# Substitutions in a minibinder against a Myb/SANT-like domain

The target is a Myb/SANT-like DNA-binding domain-containing protein from Osteoglossocephalai.

Target sequence: MEYSEKWTDCEVQALLRIFSSKEIQRGFASSKRNSKVYSNISAQLLLVGIHHSAKQCREKLKKLKQDYKKIKEHNNLNNSDQRTGKWYGSMDAILGHKPACTRNVESKDSEASDTDISVKGK

Starting binder sequence: SYSKEQKAKISKEKLEELRADAEDYGENQSEYFLYIKEKEGGSLEIVLSFLKNLEDAKKDFEAEVDDKYITDMFNKKIGILNEYKEEAEANQ

Folding the sequences together gives this model.
């Protein structure tokens, strides 16, 4: 099976639908080993005919989060000069009320959760 | 439970997964620390709690694999928190 590194718009839409699901968000919130969550995302994409490995899913979501955070930070600092991006609205719907997205963090990969039941035992 | 010989035979794919998982954990802890610092302040108690989290996770990953990349990643994050520890000590 060959996995493409490029993502079509339809493939990104499917990725974000799966990423937004409560099952996947709970997986990120409860997991110390995120590789299993990315494998689940990859498996769900395969069920709808989309061939991207767990590694490709991890890398794509990391880039989408980075792009989102840059725009979010700009918009938080520049109320009169609001920017957007192709996937910004979709990402904001998933991540926009999560605390990690409102601050400058030195991060390549953020696993925010829509549940705040536990901060991993802290 | 592991032996050094068993750790030396971990597949390339498993090692890549462990490295990615360690990076994700370290970044997640950094983000949660900055969030808590913003909401509650960077008290010494809070900094020490996150240092413990990183040190415990470092031991957990090192029990599974002896990998310089993972160890260096954790030491970098621990180093950053030690800077915040000095700041917290200065603000007491």
């Amino acid at each position: 099976m060959e996995y493409s590194e490029k993502w079509t718009d339809c493939e990104v839409q499917a990725l974000l639908r799966i990423f937004s699901s409560k099952e996947i968000q709970r997986g990120f919130a409860s997991s110390k080993r995120n590789s299993k969550v990315y494998s689940n995302i990859s498996a769900q994409l395969l069920l709808v005919g989309i061939h991207h490995s767990a590694k490709q899913c991890r890398e794509k979501l990391k880039k989408l989060k980075q792009d989102y955070k840059k725009i979010k930070e700009h918009n938080n600092l520049n109320n009169s000069d609001q920017r957007t991006g192709k996937w910004y609205g979709s990402m904001d719907a998933i991540l926009g009320h999560k605390p990690a997205c409102t601050r400058n963090v030195e991060s390549k990969d953020s696993e925010a959760s829509d549940t705040d039941i536990s901060v991993k035992g802290k | 439970s592991y032996s050094k010989e068993q750790k030396a035979k971990i597949s390339k794919e498993k090692l890549e997964e462990l490295r990615a998982d360690a990076e994700d954990y370290g970044e997640n802890q950094s983000e949660y620390f900055l969030y808590i610092k913003e909401k509650e302040g960077g008290s010494l108690e809070i900094v020490l709690s996150f240092l413990k989290n990183l040190e415990d996770a470092k031991k957990d990953f090192e029990a599974e694999v002896d990998d310089k990349y993972i160890t260096d990643m954790f030491n970098k994050k621990i180093g950053i928190l030690n800077e915040y520890k000095e700041e917290a000590e200065a603000n007491q």

The structures and effects described here come from computational modelling and, however plausible, have not been confirmed by experiment.

## D21L + E27Q

D21L + E27Q is predicted to destabilize the complex severely. In the binder's first helix, D21 hydrogen-bonds to the target's N34 and S35 backbone and S35 side chain, and forms a salt bridge with target R58. Leucine can do neither, which probably explains why no reliable pose emerges, although E27Q, at a position without lasting contacts, may contribute. The starting design remains the incumbent, the best design so far.

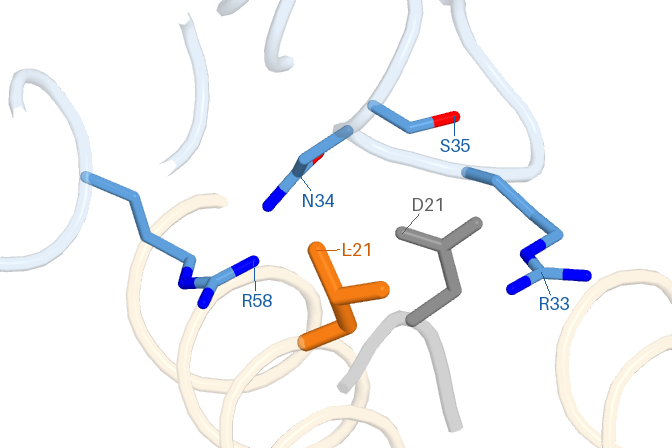
D21L beside target R33, N34, S35 and R58, with the old side chain gray, the new one orange and target residues blue. Dashes in these pictures mark polar contacts in a single prediction; the text follows the consensus of the predictions, so the two can differ.

## D21N + E31D + Y32L

The calculation is indifferent to D21N + E31D + Y32L, and the incumbent stays. Binder N21 preserves the hydrogen bonds to target N34 and S35 but loses the salt bridge to R58, which binder E23 engages in the shifted pose. Binder D31 still pairs with target K69, and the new leucine settles against target P99, C101 and T102. Gains and losses may cancel.

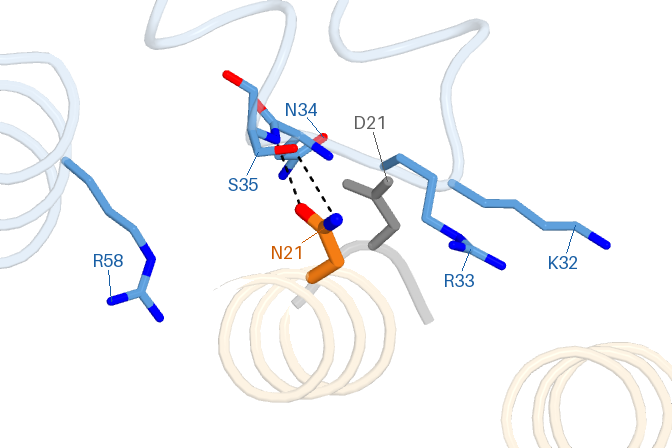
D21N with target R33, N34, S35 and R58.

## E23Q + F61D + K77R

The predicted effect of E23Q + F61D + K77R is strongly negative, with no dependable pose. Of these binder positions, only F61, in the second helix, has a steady contact, lying against target R33. Aspartate could complement the arginine's charge but lacks a broad packing surface, making F61D the likeliest cause.

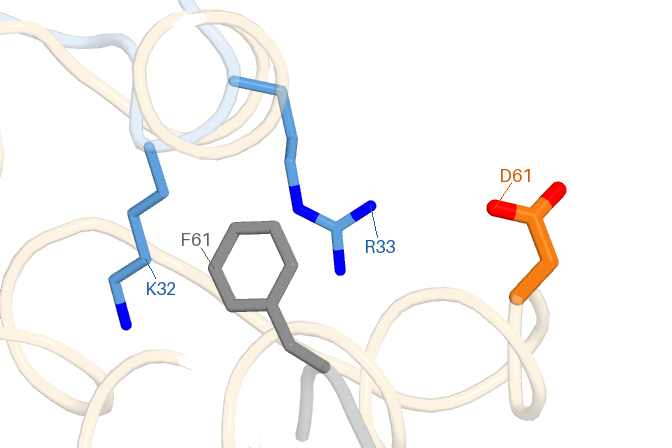
F61D near target K32 and R33.

## E17R + L18I + D60N

E17R + L18I + D60N is heavily disfavored by the calculation, which cannot place the binder with confidence. Binder E17 rests on target S35, L18 grazes target R33, and D60 forms a salt bridge with that arginine. Removing two acids and adding a base plausibly weakens attraction to this positively charged surface.

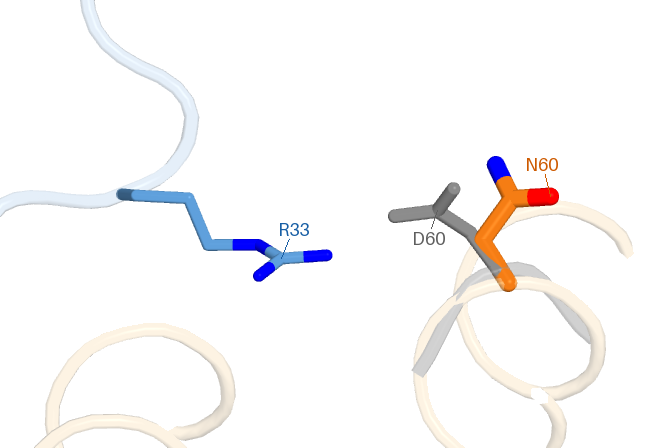
D60N near target R33.

## D21N + E31R + I80F

D21N + E31R + I80F is predicted to destabilize the complex greatly, leaving its pose uncertain. Binder R31 puts a positive charge where glutamate paired with target K69, while F80 adds bulk to the third helix, away from any steady contact. D21N was tolerated earlier, so suspicion falls on these substitutions or on their combination with it.

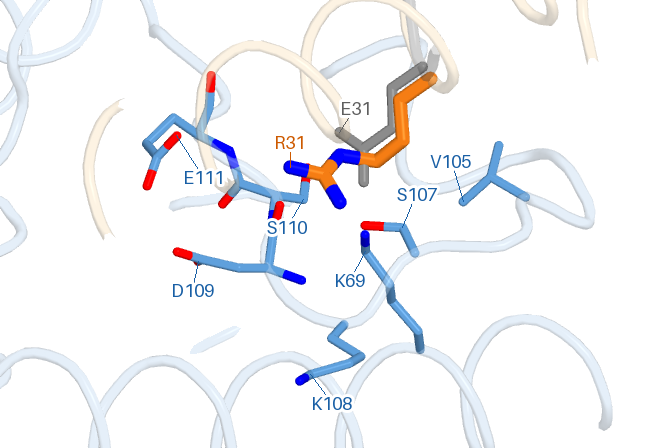
E31R with target K69, V105 and S107 to E111.

## A20L

A20L is favored by the calculation and becomes the incumbent. Binder A20 packs against target R58 and hydrogen-bonds to it through the backbone. With leucine the pose shifts, and the packing persists without that bond. The larger side chain probably covers more of the arginine's hydrocarbon stem.

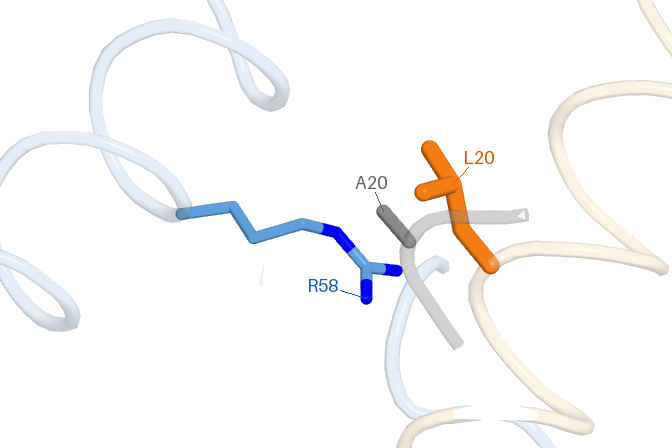
A20L beside target R58.

## D24L

For D24L, the predicted effect is sharply negative. One helical turn beyond position 20, binder D24 hydrogen-bonds to target N34 and pairs with the charge of R58. Leucine offers neither interaction, and no credible pose remains. The same target arginine apparently suits a nonpolar neighbor at binder position 20 and an acidic one at 24.

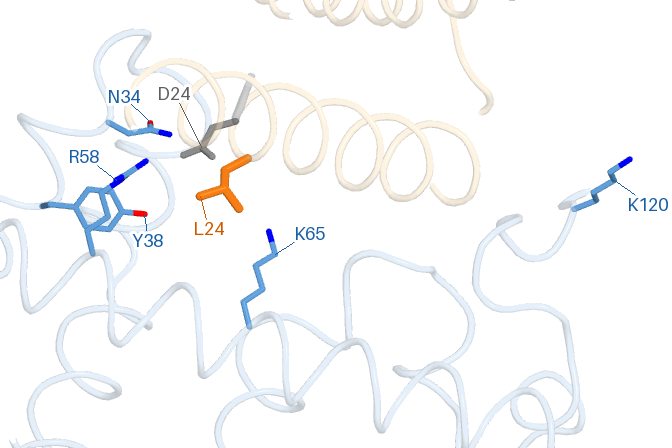
D24L among target N34, Y38 and R58.

## D24E + N28R + D60E

D24E + N28R + D60E is predicted to stabilize the complex, and this mutant takes over as incumbent. Binder E24 retains the bonds to target N34 and R58 and adds packing on N34. Where asparagine only brushed the target, binder R28 hydrogen-bonds to N34 and the backbone of target F28 and S31, and lies against F28 and A29. Binder E60 trades the salt bridge with target R33 for packing on K32. Arginine's reach is an attractive explanation, but the three substitutions share the result.

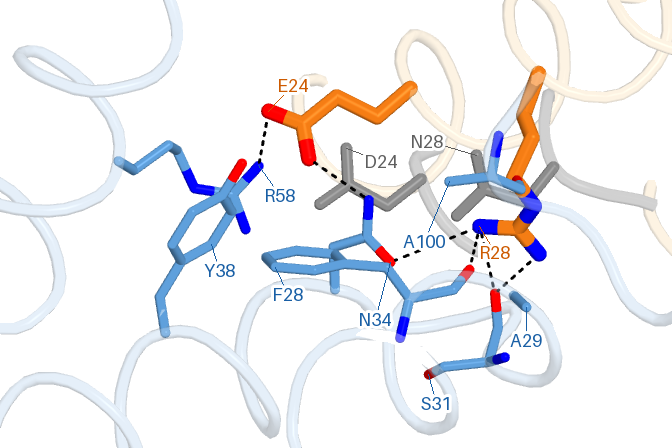
N28R and D24E with target F28, A29, S31, N34 and R58.

## R28H

The calculation disfavors R28H. The pose shifts, and binder H28 keeps none of the arginine's steady contacts with target F28, A29, S31 and N34. Histidine is probably too short and offers too few hydrogen-bond donors. This single substitution supports a real contribution from binder R28, which is retained.

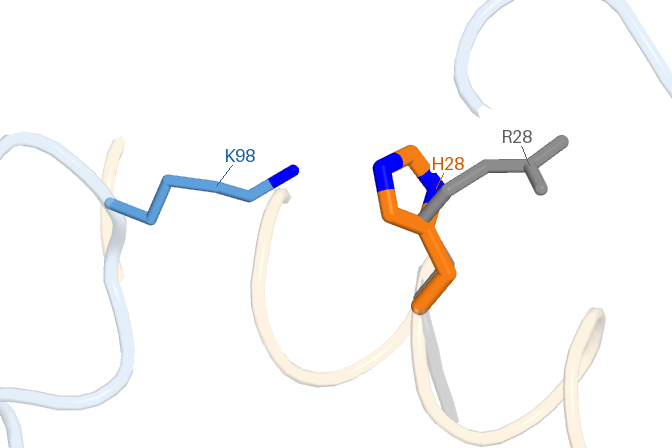
R28H with target K98.

## D21Y + E27Q

D21Y + E27Q has a large negative predicted effect and yields no trustworthy pose. Tyrosine can hydrogen-bond, but its bulky, neutral ring is unlikely to reproduce the fit of binder D21 against target N34, S35 and R58. E27Q also accompanied D21L, so its share in either result is unresolved.

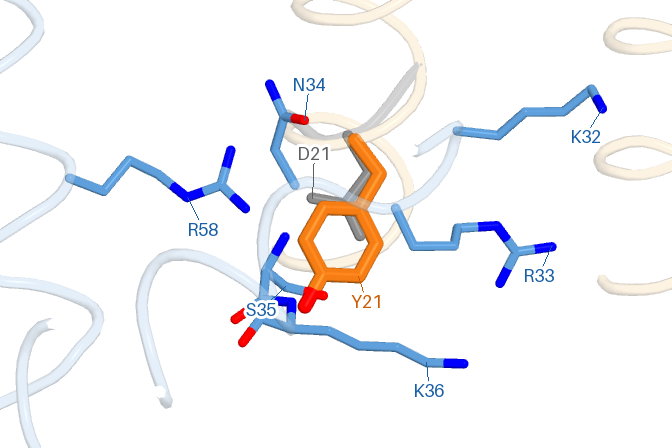
D21Y among target K32 to K36 and R58.

## L20M + R28H + E60T

L20M + R28H + E60T is predicted to destabilize the complex. Binder M20 still packs on target R58, but H28 again lacks a steady partner and the short T60 scarcely reaches target K32. New contacts, including a salt bridge from binder D21 to target R33, do not appear to compensate. R28H could account for the decline by itself.

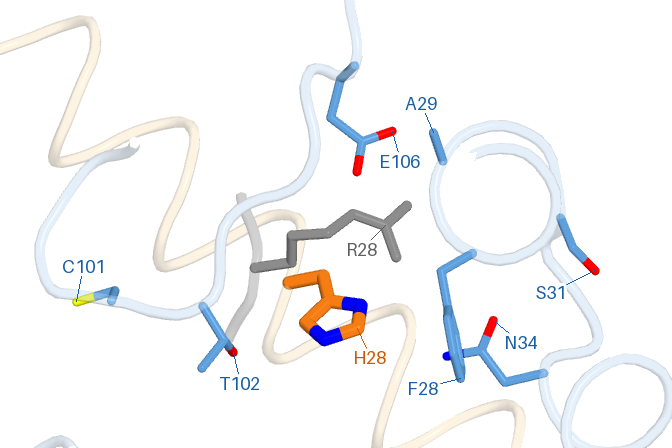
R28H with target F28, A29, S31 and N34.

## L20A + R28N + Y32E

The predicted effect of L20A + R28N + Y32E is negative. Binder A20 only skims target R58, and N28 gives up the arginine's hydrogen bonds for a glancing contact with target K122. Binder position 32 is peripheral both before and after. The result is consistent with a need for longer side chains at 20 and 28.

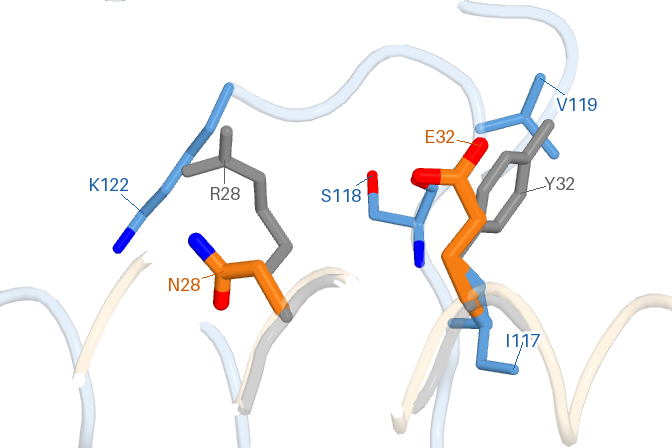
R28N and Y32E near target I117, S118, V119 and K122.

## Y25K + A57R

Y25K + A57R is strongly disfavored by the calculation, and no convincing pose is found. Binder Y25 and A57, on the first and second helices, both pack against target K32. The mutant flanks that lysine with positive charges, so repulsion is a reasonable explanation, perhaps compounded by crowding at 57.

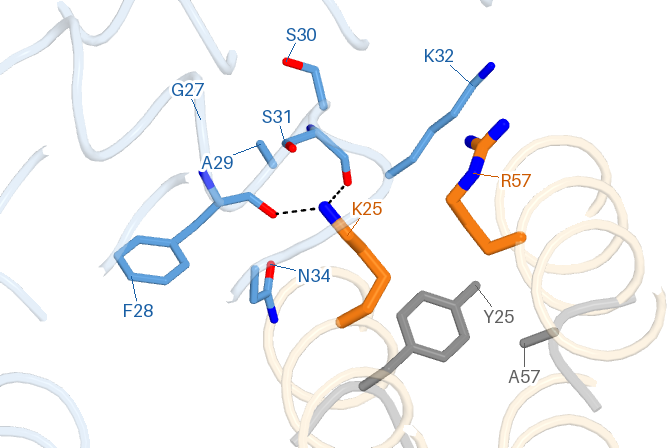
Y25K and A57R around target G27 to K32 and N34.

## E60W

E60W is predicted to destabilize the complex markedly. Binder W60 packs on target R33 as well as K32, but the pose moves, and R33 loses both its packing with binder F61 and its salt bridge with binder E64. The large ring seems to displace more useful partners while also removing a negative charge.

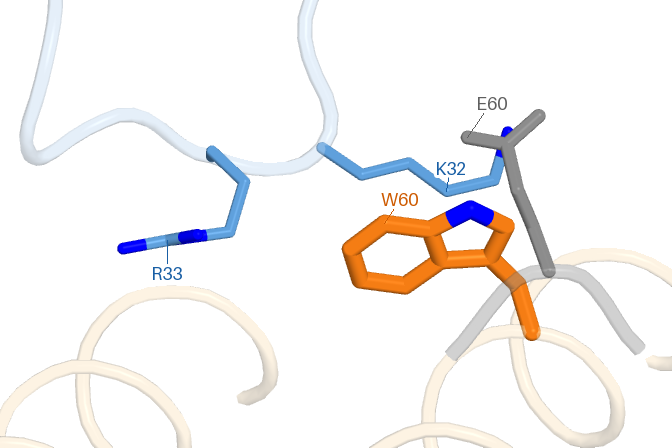
E60W beside target K32 and R33.

## L18I + Y35Q + S49Q

The calculation disfavors L18I + Y35Q + S49Q. Binder position 18 still just grazes target R33, and 49 stays out of steady contact. At binder position 35, tyrosine's packing on target K98 gives way to glutamine's on P99. Loss of the aromatic surface may matter, though the contacts give no clear answer.

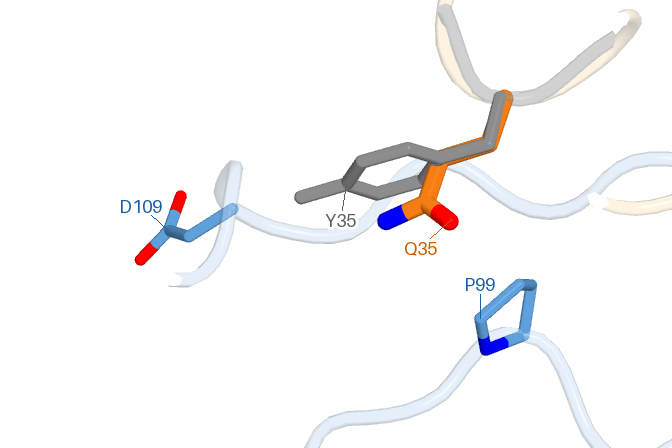
Y35Q with target P99 and D109.

## N53E + E62S

N53E + E62S has a positive predicted effect, and both substitutions pass into the new incumbent. Both lie in the binder's second helix, where E53 now lightly touches target K32 and position 62 has no lasting contact before or after. Moving an acid toward the lysine may help, but such sparse contacts do not explain the gain.

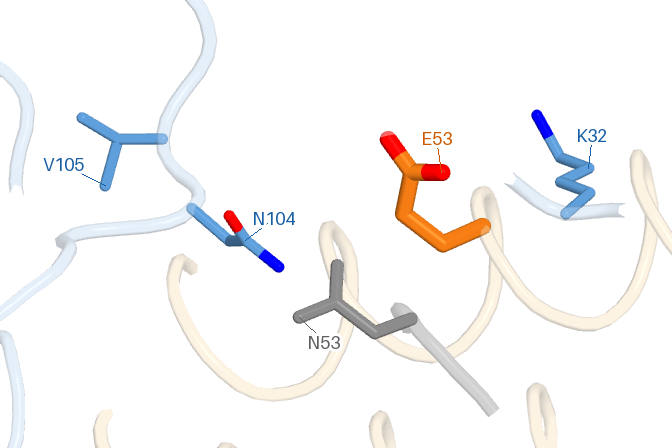
N53E near target K32, N104 and V105.

## I80K

I80K leaves the predicted stability of the complex essentially unchanged and is not kept. Neither side chain contacts the target steadily from this position in the binder's third helix, which may be why the added charge is tolerated.

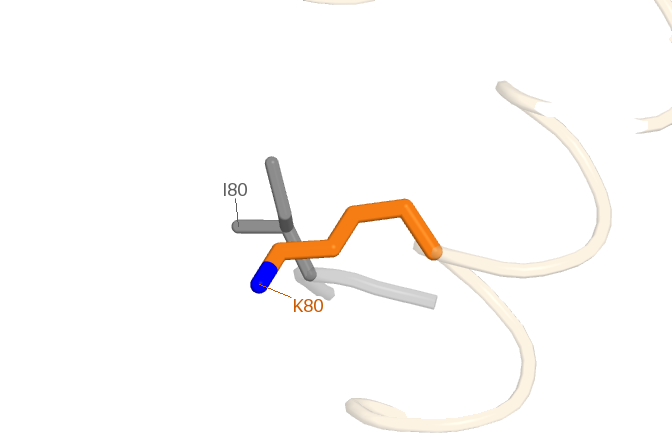
I80K, with no target residue close enough to show.

## K4E

The predicted effect of K4E is neutral, so the incumbent stands. Near the start of the binder's first helix, neither lysine nor glutamate has a steady target partner. Extra negative charge seems to offer little this far from the interface.

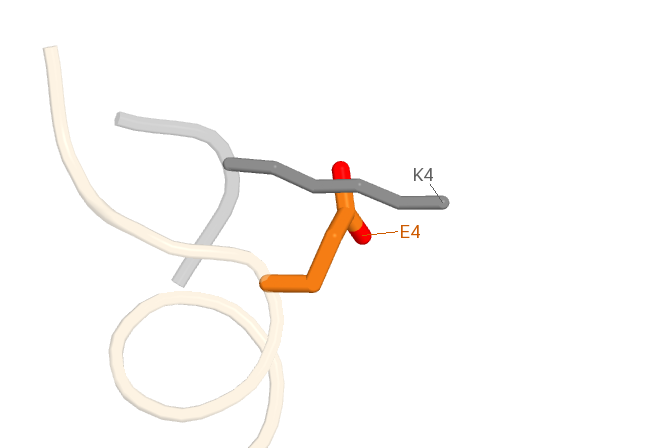
K4E, with no target residue within drawing range.

## A8E + L18I + N82S

A8E + L18I + N82S is neither favored nor disfavored by the calculation, and none of it is carried forward. Binder positions 8 and 82 remain without steady contacts, and I18 brushes target R33 as leucine did. A hydrogen bond from binder E24 to target Y38 appears without evident benefit. Tolerance of L18I here suggests that it did not drive the earlier declines.

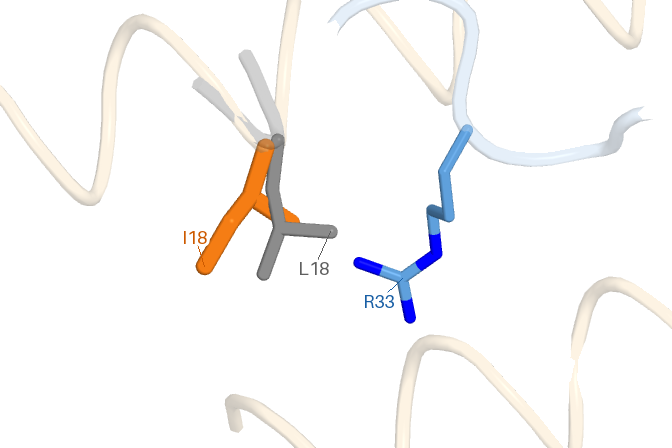
L18I near target R33.

## The resulting design and what the target favors

The best design carries A20L + D24E + N28R + N53E + D60E + E62S. The calculation favors it greatly over the start and models its interface with confidence.

Final binder sequence: SYSKEQKAKISKEKLEELRLDAEEYGERQSEYFLYIKEKEGGSLEIVLSFLKELEDAKKEFSAEVDDKYITDMFNKKIGILNEYKEEAEANQ

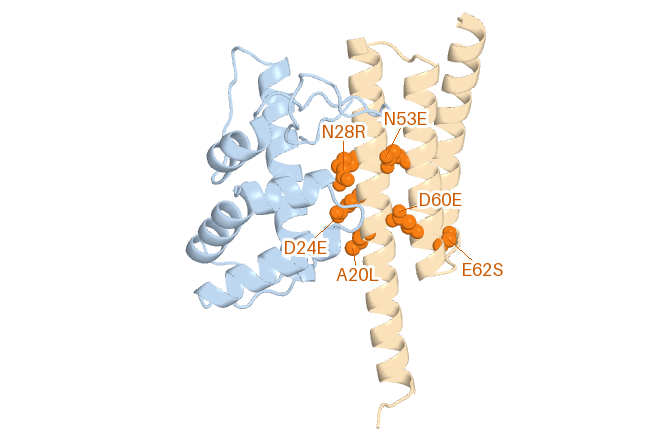
The final complex, with the target pale blue, the binder pale orange and the side chains that differ from the start as orange spheres.

The predictions favor a first helix that holds target N34, S35 and R58 through a small hydrogen-bond acceptor at binder position 21, aspartate in the best design, and an acid at 24. Leucine at 20 packs on target R58, while arginine at 28 reaches the backbone of target F28, A29 and S31. At the margins, binder E16 pairs with target K55, E17 hydrogen-bonds to target S35, and Y35 rests on target P99.

Target K32 and R33 appear to want both packing and negative charge. Binder Y25, A57 and E60 surround the lysine, with E60 now forming a salt bridge, while binder F61 and E64 engage the arginine.

The calculations argue most directly against leucine at binder position 24, histidine at 28 and tryptophan at 60. Combined mutants also caution against leucine or tyrosine at 21, loss of the ring at 61, and new positive charges facing the target's lysines and arginines.